Designing a minibinder against a Bacillota 4Fe-4S domain protein

The target was a 4Fe-4S Mo/W bis-MGD-type domain-containing protein from Bacillota.

Target sequence, possibly a single domain: MTKENIMKKDIVCIVCPRGCTIQVNYDKNGIISMEGSSCKRGDEYARAEILSPTRMITSSVKIDNAKYTVCPVKTGAPVSKSKIFDVMEEIYKVRIKAPVQQGDVIIKDVCGTGADIIATQTFETES

Starting minibinder: GPKEILLEMAYNLLDEDEYEEVKRTLKEKGLEEAMKVMANNVKNEMPEVPDDEIDKKMEKFKKML

Backbone model:
Amino acid sequence: MTKENIMKKDIVCIVCPRGCTIQVNYDKNGIISMEGSSCKRGDEYARAEILSPTRMITSSVKIDNAKYTVCPVKTGAPVSKSKIFDVMEEIYKVRIKAPVQQGDVIIKDVCGTGADIIATQTFETES
Amino acid sequence: GPKEILLEMAYNLLDEDEYEEVKRTLKEKGLEEAMKVMANNVKNEMPEVPDDEIDKKMEKFKKML
Repeated sequence: MTKENIMKKDIVCIVCPRGCTIQVNYDKNGIISMEGSSCKRGDEYARAEILSPTRMITSSVKIDNAKYTVCPVKTGAPVSKSKIFDVMEEIYKVRIKAPVQQGDVIIKDVCGTGADIIATQTFETES
Repeated sequence: GPKEILLEMAYNLLDEDEYEEVKRTLKEKGLEEAMKVMANNVKNEMPEVPDDEIDKKMEKFKKML
């Protein structure tokens, strides 16, 4: 039937100590209604969570001169879900060489998201 | 390889149940059918993005495999 056209989420607002639960009804065209908010900042927080969902990305880049052929990476901050394809595409183009330290920036400001791609593991040069 | 790349993309884009559907489809029906299942689930996950834009991204991704 048509219930997939209208979606519901309960969002716990983290903007203030009250921790309001905001009930959001939305569909493909946007937000239909929101209930349970007690402040403007809570409304804005809930709207952002529905309309601009973000995710941390985990992936790997190619690495030379190391024991293994791939180096695990992650985003240093959440990125828009709509950018995940573009971000993954950029990650897959990258080839690096050992040594690499955990925390090294592999891609700065990936796809203009404000997030870096960083190595999550240290690799020594293989000898 | 192509199968590992598909599953990594699905892992980052989809909810757990949808990811498992892609993974099962890949095992049972192969890469092409798994790509179709992934595309459909991505459209459901990103209702604000036009379907034709998602189709273009999926085609680009397919060529990368």

All structures and binding changes here came from a computational model, and none was measured.

The first mutant combined M9L and M38A. In the binder's first helix, Met9 lay against the target's Phe85 and Met88, while Met38 reached Phe85 from the third helix. Predicted binding was about the same, so the parent sequence was kept. Leu9 made the same contacts as methionine and Ala38 made no steady ones, suggesting that the Met38 contact was dispensable.

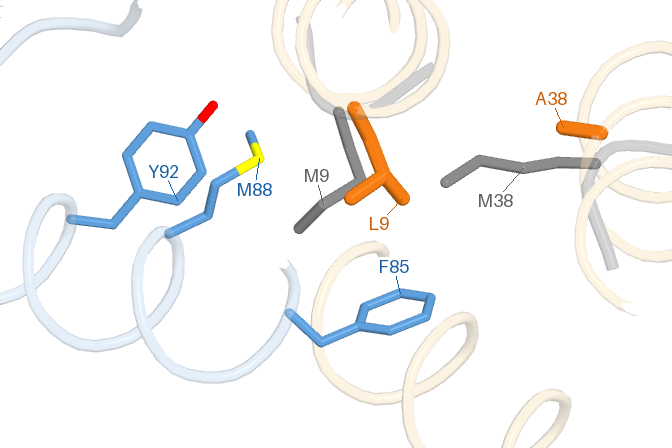
M9L and M38A near target Phe85, Met88 and Tyr92, with old side chains in gray, new ones in orange and target residues in blue. These views use one predicted model apiece and draw its polar contacts as dashes; only those that persist from model to model count as bonds in the text.

Next came E8L with V42Q. Glu8, in the first helix, hydrogen-bonded to the target's Ser59 and Tyr92 and rested against Met88, while Val42, in the third, touched target Phe85. This mutant was a poorer predicted binder and was dropped. Leu8 retained only nonpolar contact with Ser59, and Gln42 just grazed target Lys81. Either the lost hydrogen bonds or the lost packing could have been responsible.

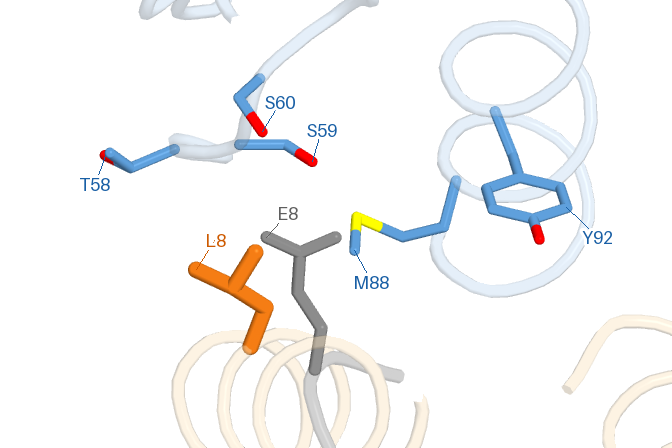
E8L beside target Ser59, Met88 and Tyr92.

E48Y changed a glutamate that had no steady target contact, in the loop between the binder's third and fourth helices. The substitution was predicted to boost binding and entered the parent sequence. Tyr48 hydrogen-bonded to the backbone of target Asp27 and settled against Lys28, Gly30 and Leu51. Elsewhere, the backbone of binder Leu13 gained a hydrogen bond to target Lys81. Tyrosine probably suited this patch because its ring could bury surface while its polar character allowed hydrogen bonding.

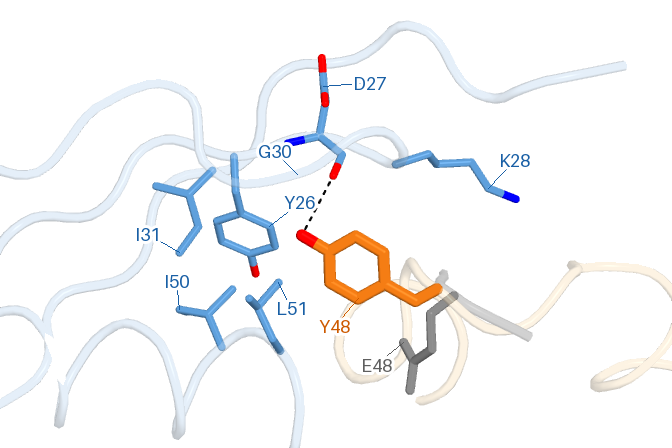
E48Y among target Asp27, Lys28, Gly30, Ile50 and Leu51.

E8D shortened the side chain bonded to the target's Ser59 and Tyr92, and F61W enlarged a fourth-helix ring that lay on target Phe85. The pair came out behind in the prediction. Asp8 preserved the hydrogen bonds, but Trp61 had no lasting contact, and the salt bridge from binder Asp15 to target Arg55 disappeared. The larger ring may have fitted poorly, though its effect could not be separated from that of the shorter acid.

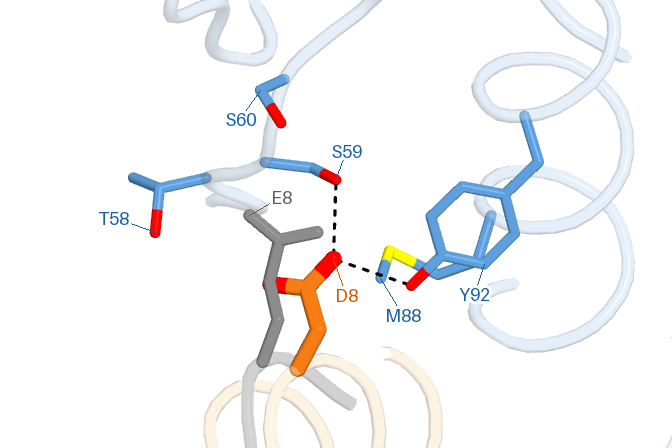
E8D with target Ser59, Met88 and Tyr92.

E4Y replaced a first-helix glutamate that had no regular partner on the target. It was expected to make little difference and was not kept. Tyr4 only brushed target Ser60, and a new salt bridge from binder Asp51 to target Lys28 brought no evident benefit. Unlike Tyr48, this ring apparently had little surface within reach.

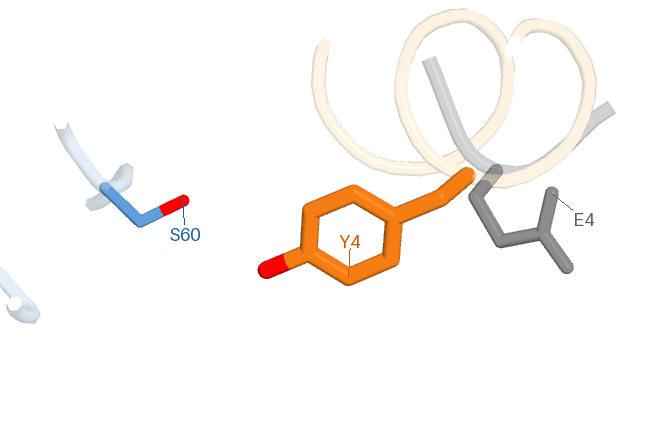
E4Y next to target Ser60.

E8Y, on its own, replaced the glutamate that met the target's Ser59, Met88 and Tyr92. The mutant was expected to be a weaker binder. Tyr8 leaned on target Thr58 and Ser59 but gave up the hydrogen bonds and the Met88 contact. This site seemed to favor the shape and hydrogen bonding of glutamate over a bulky ring.

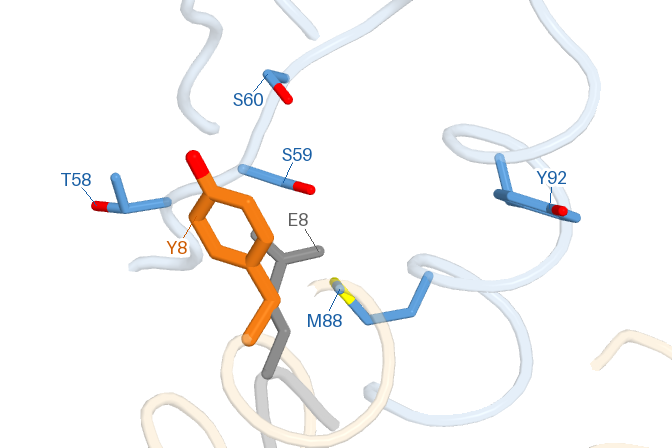
E8Y near target Thr58, Ser59, Met88 and Tyr92.

E8F and M9F put phenylalanines in place of that same glutamate and its neighbor, which touched the target's Phe85 and Met88. Together they were predicted to diminish binding. Phe9 kept methionine's partners, whereas Phe8 merely skimmed target Ser59, Ser60 and Met88. The lost glutamate contacts were the likelier cause.

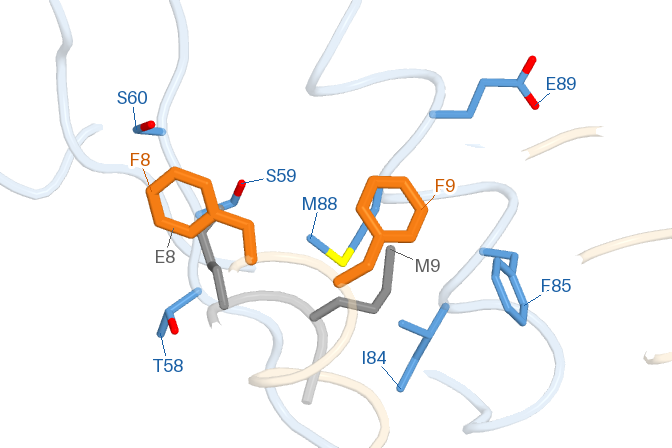
E8F and M9F facing target Ser59, Ser60, Phe85 and Met88.

The next mutant carried M38W and K60T. Binder Met38 rested on target Phe85, and Lys60, in the fourth helix, formed a salt bridge with target Glu89. It came out far behind in the prediction. Trp38 still met Phe85, but the short, neutral Thr60 hardly reached Glu89. Losing the charge pair probably mattered, and tryptophan's bulk may have added to the cost.

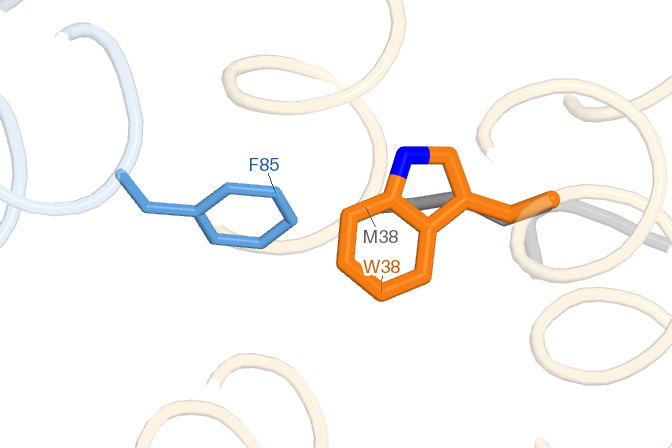
M38W beside target Phe85.

D51N and M58L both fell in the binder's fourth helix, where Asp51 had no consistent contact and Met58 touched target Phe85. Predicted binding hardly moved, and neither was retained. Asn51 lightly touched target Lys28, and Leu58 stayed on Phe85, so one hydrophobic side chain seemed able to stand in for another.

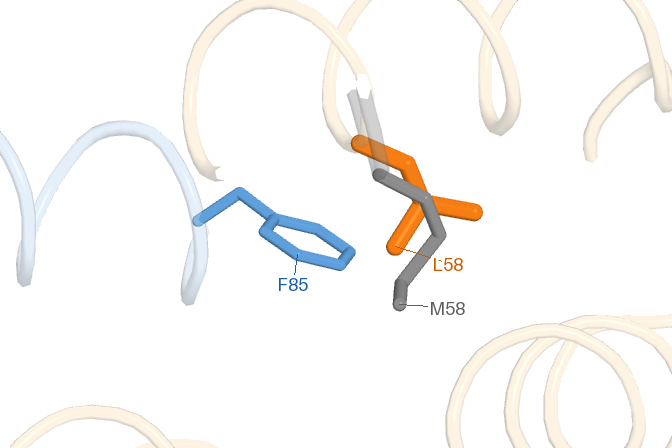
M58L with target Phe85.

E45P replaced a third-helix glutamate that formed salt bridges with the target's Lys9 and Lys81. The substitution was expected to hurt. Pro45 made only glancing contact with those lysines. Proline offers them no polar side chain and can also distort a helix, and either could account for the result.

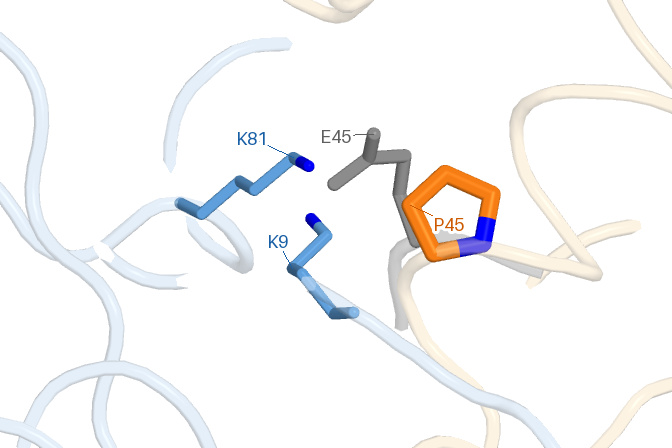
E45P near target Lys9 and Lys81.

L13A trimmed a first-helix leucine that lay against the target's Ile84 and Phe85 and bonded to Lys81 through its backbone. The mutant came out about level in the prediction, leaving the parent sequence unchanged. Ala13 scarcely touched Lys81 and Ile84, while binder Asp51 gained a salt bridge to target Lys28. Perhaps the leucine contributed little, or the new pairing offset its loss.

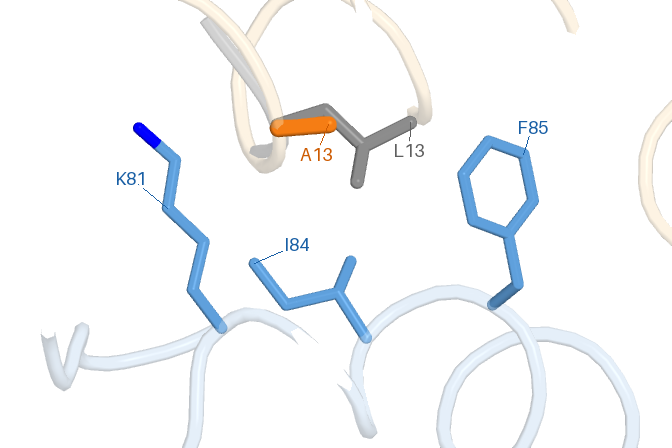
L13A beside target Lys81, Ile84 and Phe85.

L14M and M38R changed a loop leucine that grazed target Arg55 and the methionine on target Phe85. This mutant was a far poorer predicted binder. It could not be placed reliably on the target, so its contacts offered no explanation. A large, charged arginine in hydrophobic surroundings was one possible cause.

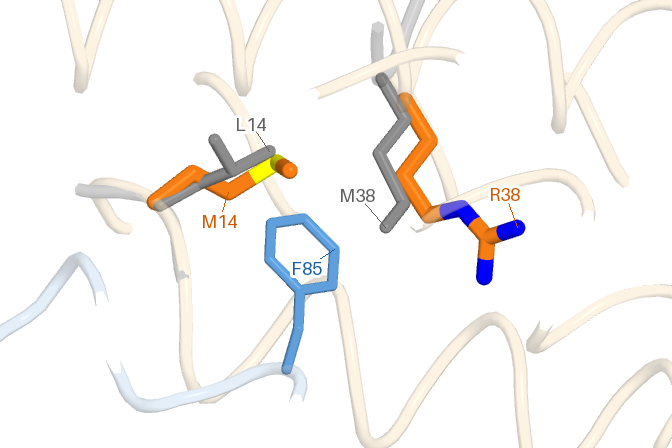
L14M and M38R, shown with target Phe85.

E8N was paired with D51Y. Binder Glu8 bonded to the target's Ser59 and Tyr92, while Asp51 had no stable partner. The combination was predicted to diminish binding. Asn8 kept the hydrogen bonds but no longer packed against Ser59, and Tyr51 found nothing to hold. The binder also lost its links from Leu13 to target Lys81 and from Asp15 to target Arg55. As with aspartate, this hinted that length mattered at position 8, though neither shorter residue was tested alone.

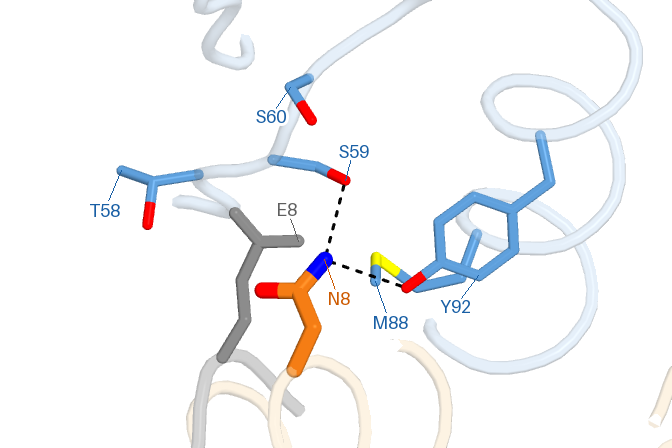
E8N alongside target Ser59, Met88 and Tyr92.

M46L and K60R altered a loop methionine lying on the target's Lys81 and Ser82, and the lysine paired with target Glu89. The mutant was expected to be a stronger binder and became the parent sequence. Leu46 kept the same partners, while Arg60 formed salt bridges with target Asp86 as well as Glu89. Binder Pro47 and Asp51 also gained polar contacts with target Lys28. Arginine's broad charged group plausibly suited the neighboring acids, but the leucine may have shared the credit.

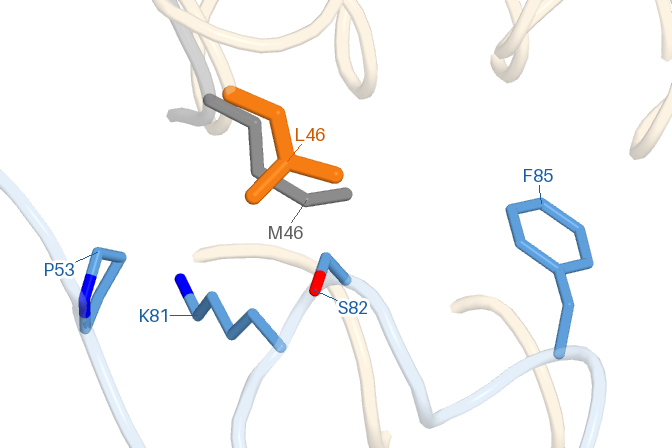
M46L near target Pro53, Lys81, Ser82 and Phe85.

E8A and F61Y followed, at the glutamate bonded to the target's Ser59 and Tyr92 and the ring on target Phe85. They were expected to hurt. Ala8 had only faint contact with target Met88, and Tyr61 little with Phe85. Both positions had loosened their hold, so either might explain the decline.

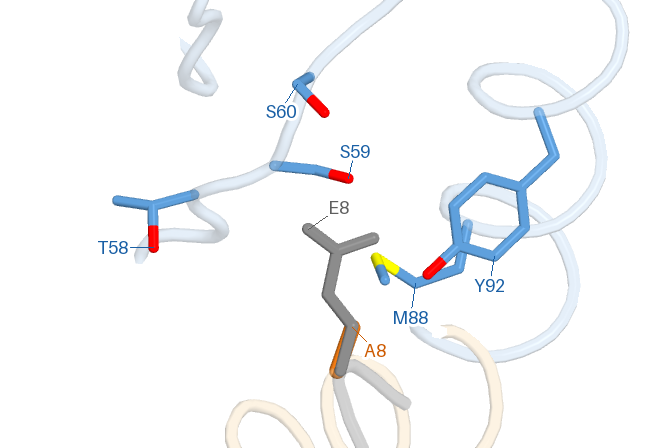
E8A with target Ser59, Met88 and Tyr92.

D15V replaced a loop aspartate that, in this parent sequence, only skirted the target's Arg55 and Lys81. It was predicted to leave binding much as it was and was not adopted. Val15 made no steady contact, consistent with a position of minor importance.

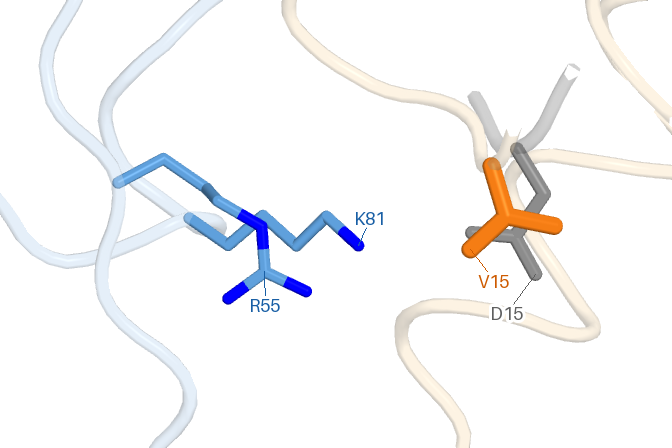
D15V near target Arg55 and Lys81.

I5M and E45S changed a first-helix isoleucine resting on target Tyr92 and the glutamate paired with target Lys81. This mutant came out ahead in the prediction, and both substitutions joined the parent sequence. Met5 stayed on Tyr92, Ser45 hydrogen-bonded to Lys81, and binder Leu46 now reached target Pro53, although Asp51 lost its salt bridge. Serine, unlike proline, preserved a polar link, so a charge at position 45 appeared unnecessary. Which substitution brought the gain remained unclear.

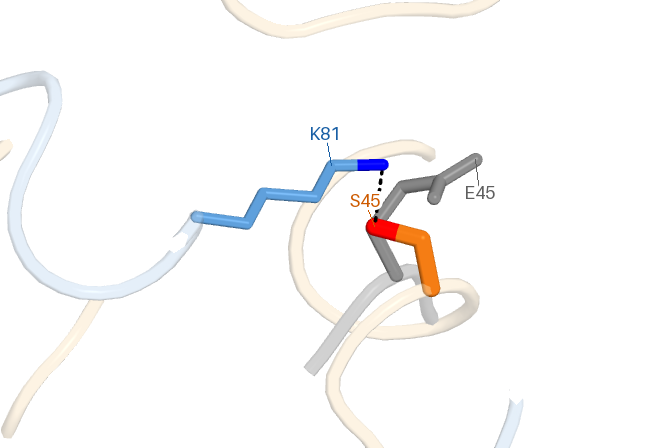
E45S beside target Lys81.

D15H and P47I both lay in binder loops. Asp15 now formed a salt bridge with target Arg55, and Pro47 sat against target Met7 and Tyr26. The result was a poorer predicted binder. His15 lost touch with the target, and Ile47 met Tyr26 and Lys28. Despite new contacts elsewhere, binder Tyr48 lost its bond to target Asp27 and its packing against Lys28. Rigid proline may have been holding the tyrosine in place, though the missing salt bridge could also have counted.

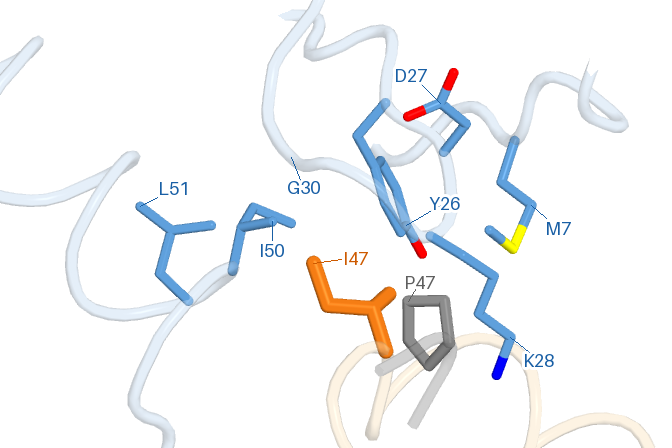
P47I among target Met7, Tyr26, Asp27 and Lys28.

M38E and R60E put acids in place of a methionine that by now only brushed target Phe85 and the arginine paired with target Asp86 and Glu89. The mutant was expected to be a weaker binder and was set aside. Glu38 had no steady contact, Glu60 sat close to the like-charged Glu89, and binder Phe61 came off Phe85. Trading attraction for repulsion was a likely cause, although Glu38 could not be ruled out.

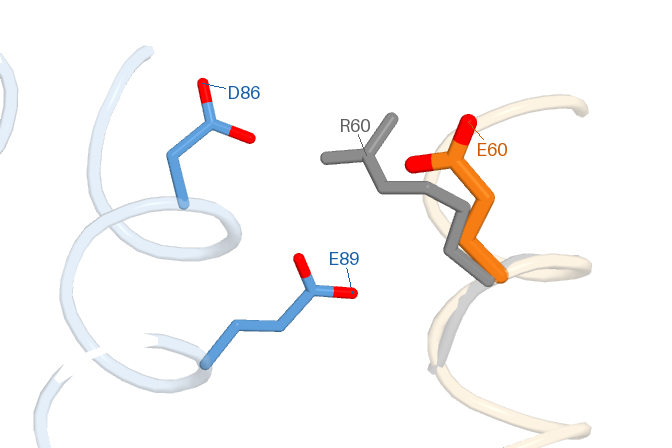
R60E facing target Asp86 and Glu89.

The best design overall carried I5M, E45S, M46L, E48Y and K60R. It was a far better predicted binder than the starting sequence, and its interface was modelled with confidence.

Final sequence: GPKEMLLEMAYNLLDEDEYEEVKRTLKEKGLEEAMKVMANNVKNSLPYVPDDEIDKKMERFKKML

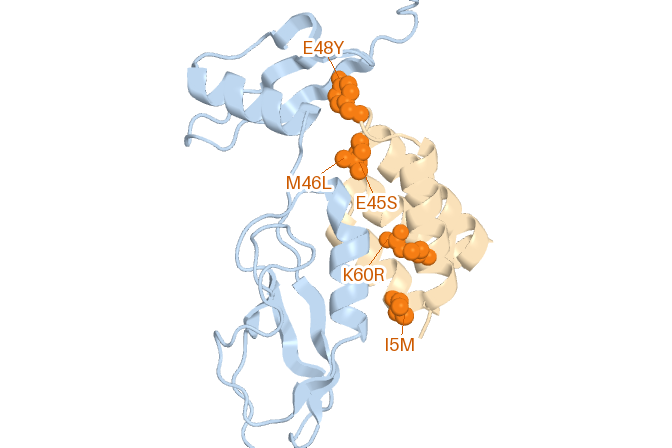
The whole final complex, with the target in pale blue, the binder in pale orange and side chains that differ from the start as orange spheres.

The predictions favored a binder that covered the target helix bearing Phe85, Met88 and Tyr92 with hydrophobic side chains, here Met5, Met9, Leu13, Met58, Phe61 and Met64. Leucine was tolerated at binder positions 9 and 58, and alanine at 13. Beside this patch, they favored glutamate at position 8, hydrogen-bonded to target Ser59 and Tyr92. Every mutant that replaced it fell behind, although only tyrosine was tested alone. Binder Asn12 bonded to the backbone of target Thr58 but was never varied.

Opposite the target's Asp86 and Glu89, the predictions favored positive charge, supplied by Arg60 and the unchanged Lys57. The clearest single gain came from tyrosine at binder position 48, which extended the interface to the surface around target Asp27 and Leu51. Leading into it, the favored design had a polar residue at 45 for target Lys81, a hydrophobic one at 46 and proline at 47.

The predictions argued against proline at binder position 45. With less certainty, because the substitutions came in pairs, they also disfavored bulky or charged residues at 38, glutamine at 42, isoleucine at 47, threonine or glutamate at 60, and aromatic side chains larger than phenylalanine at 61.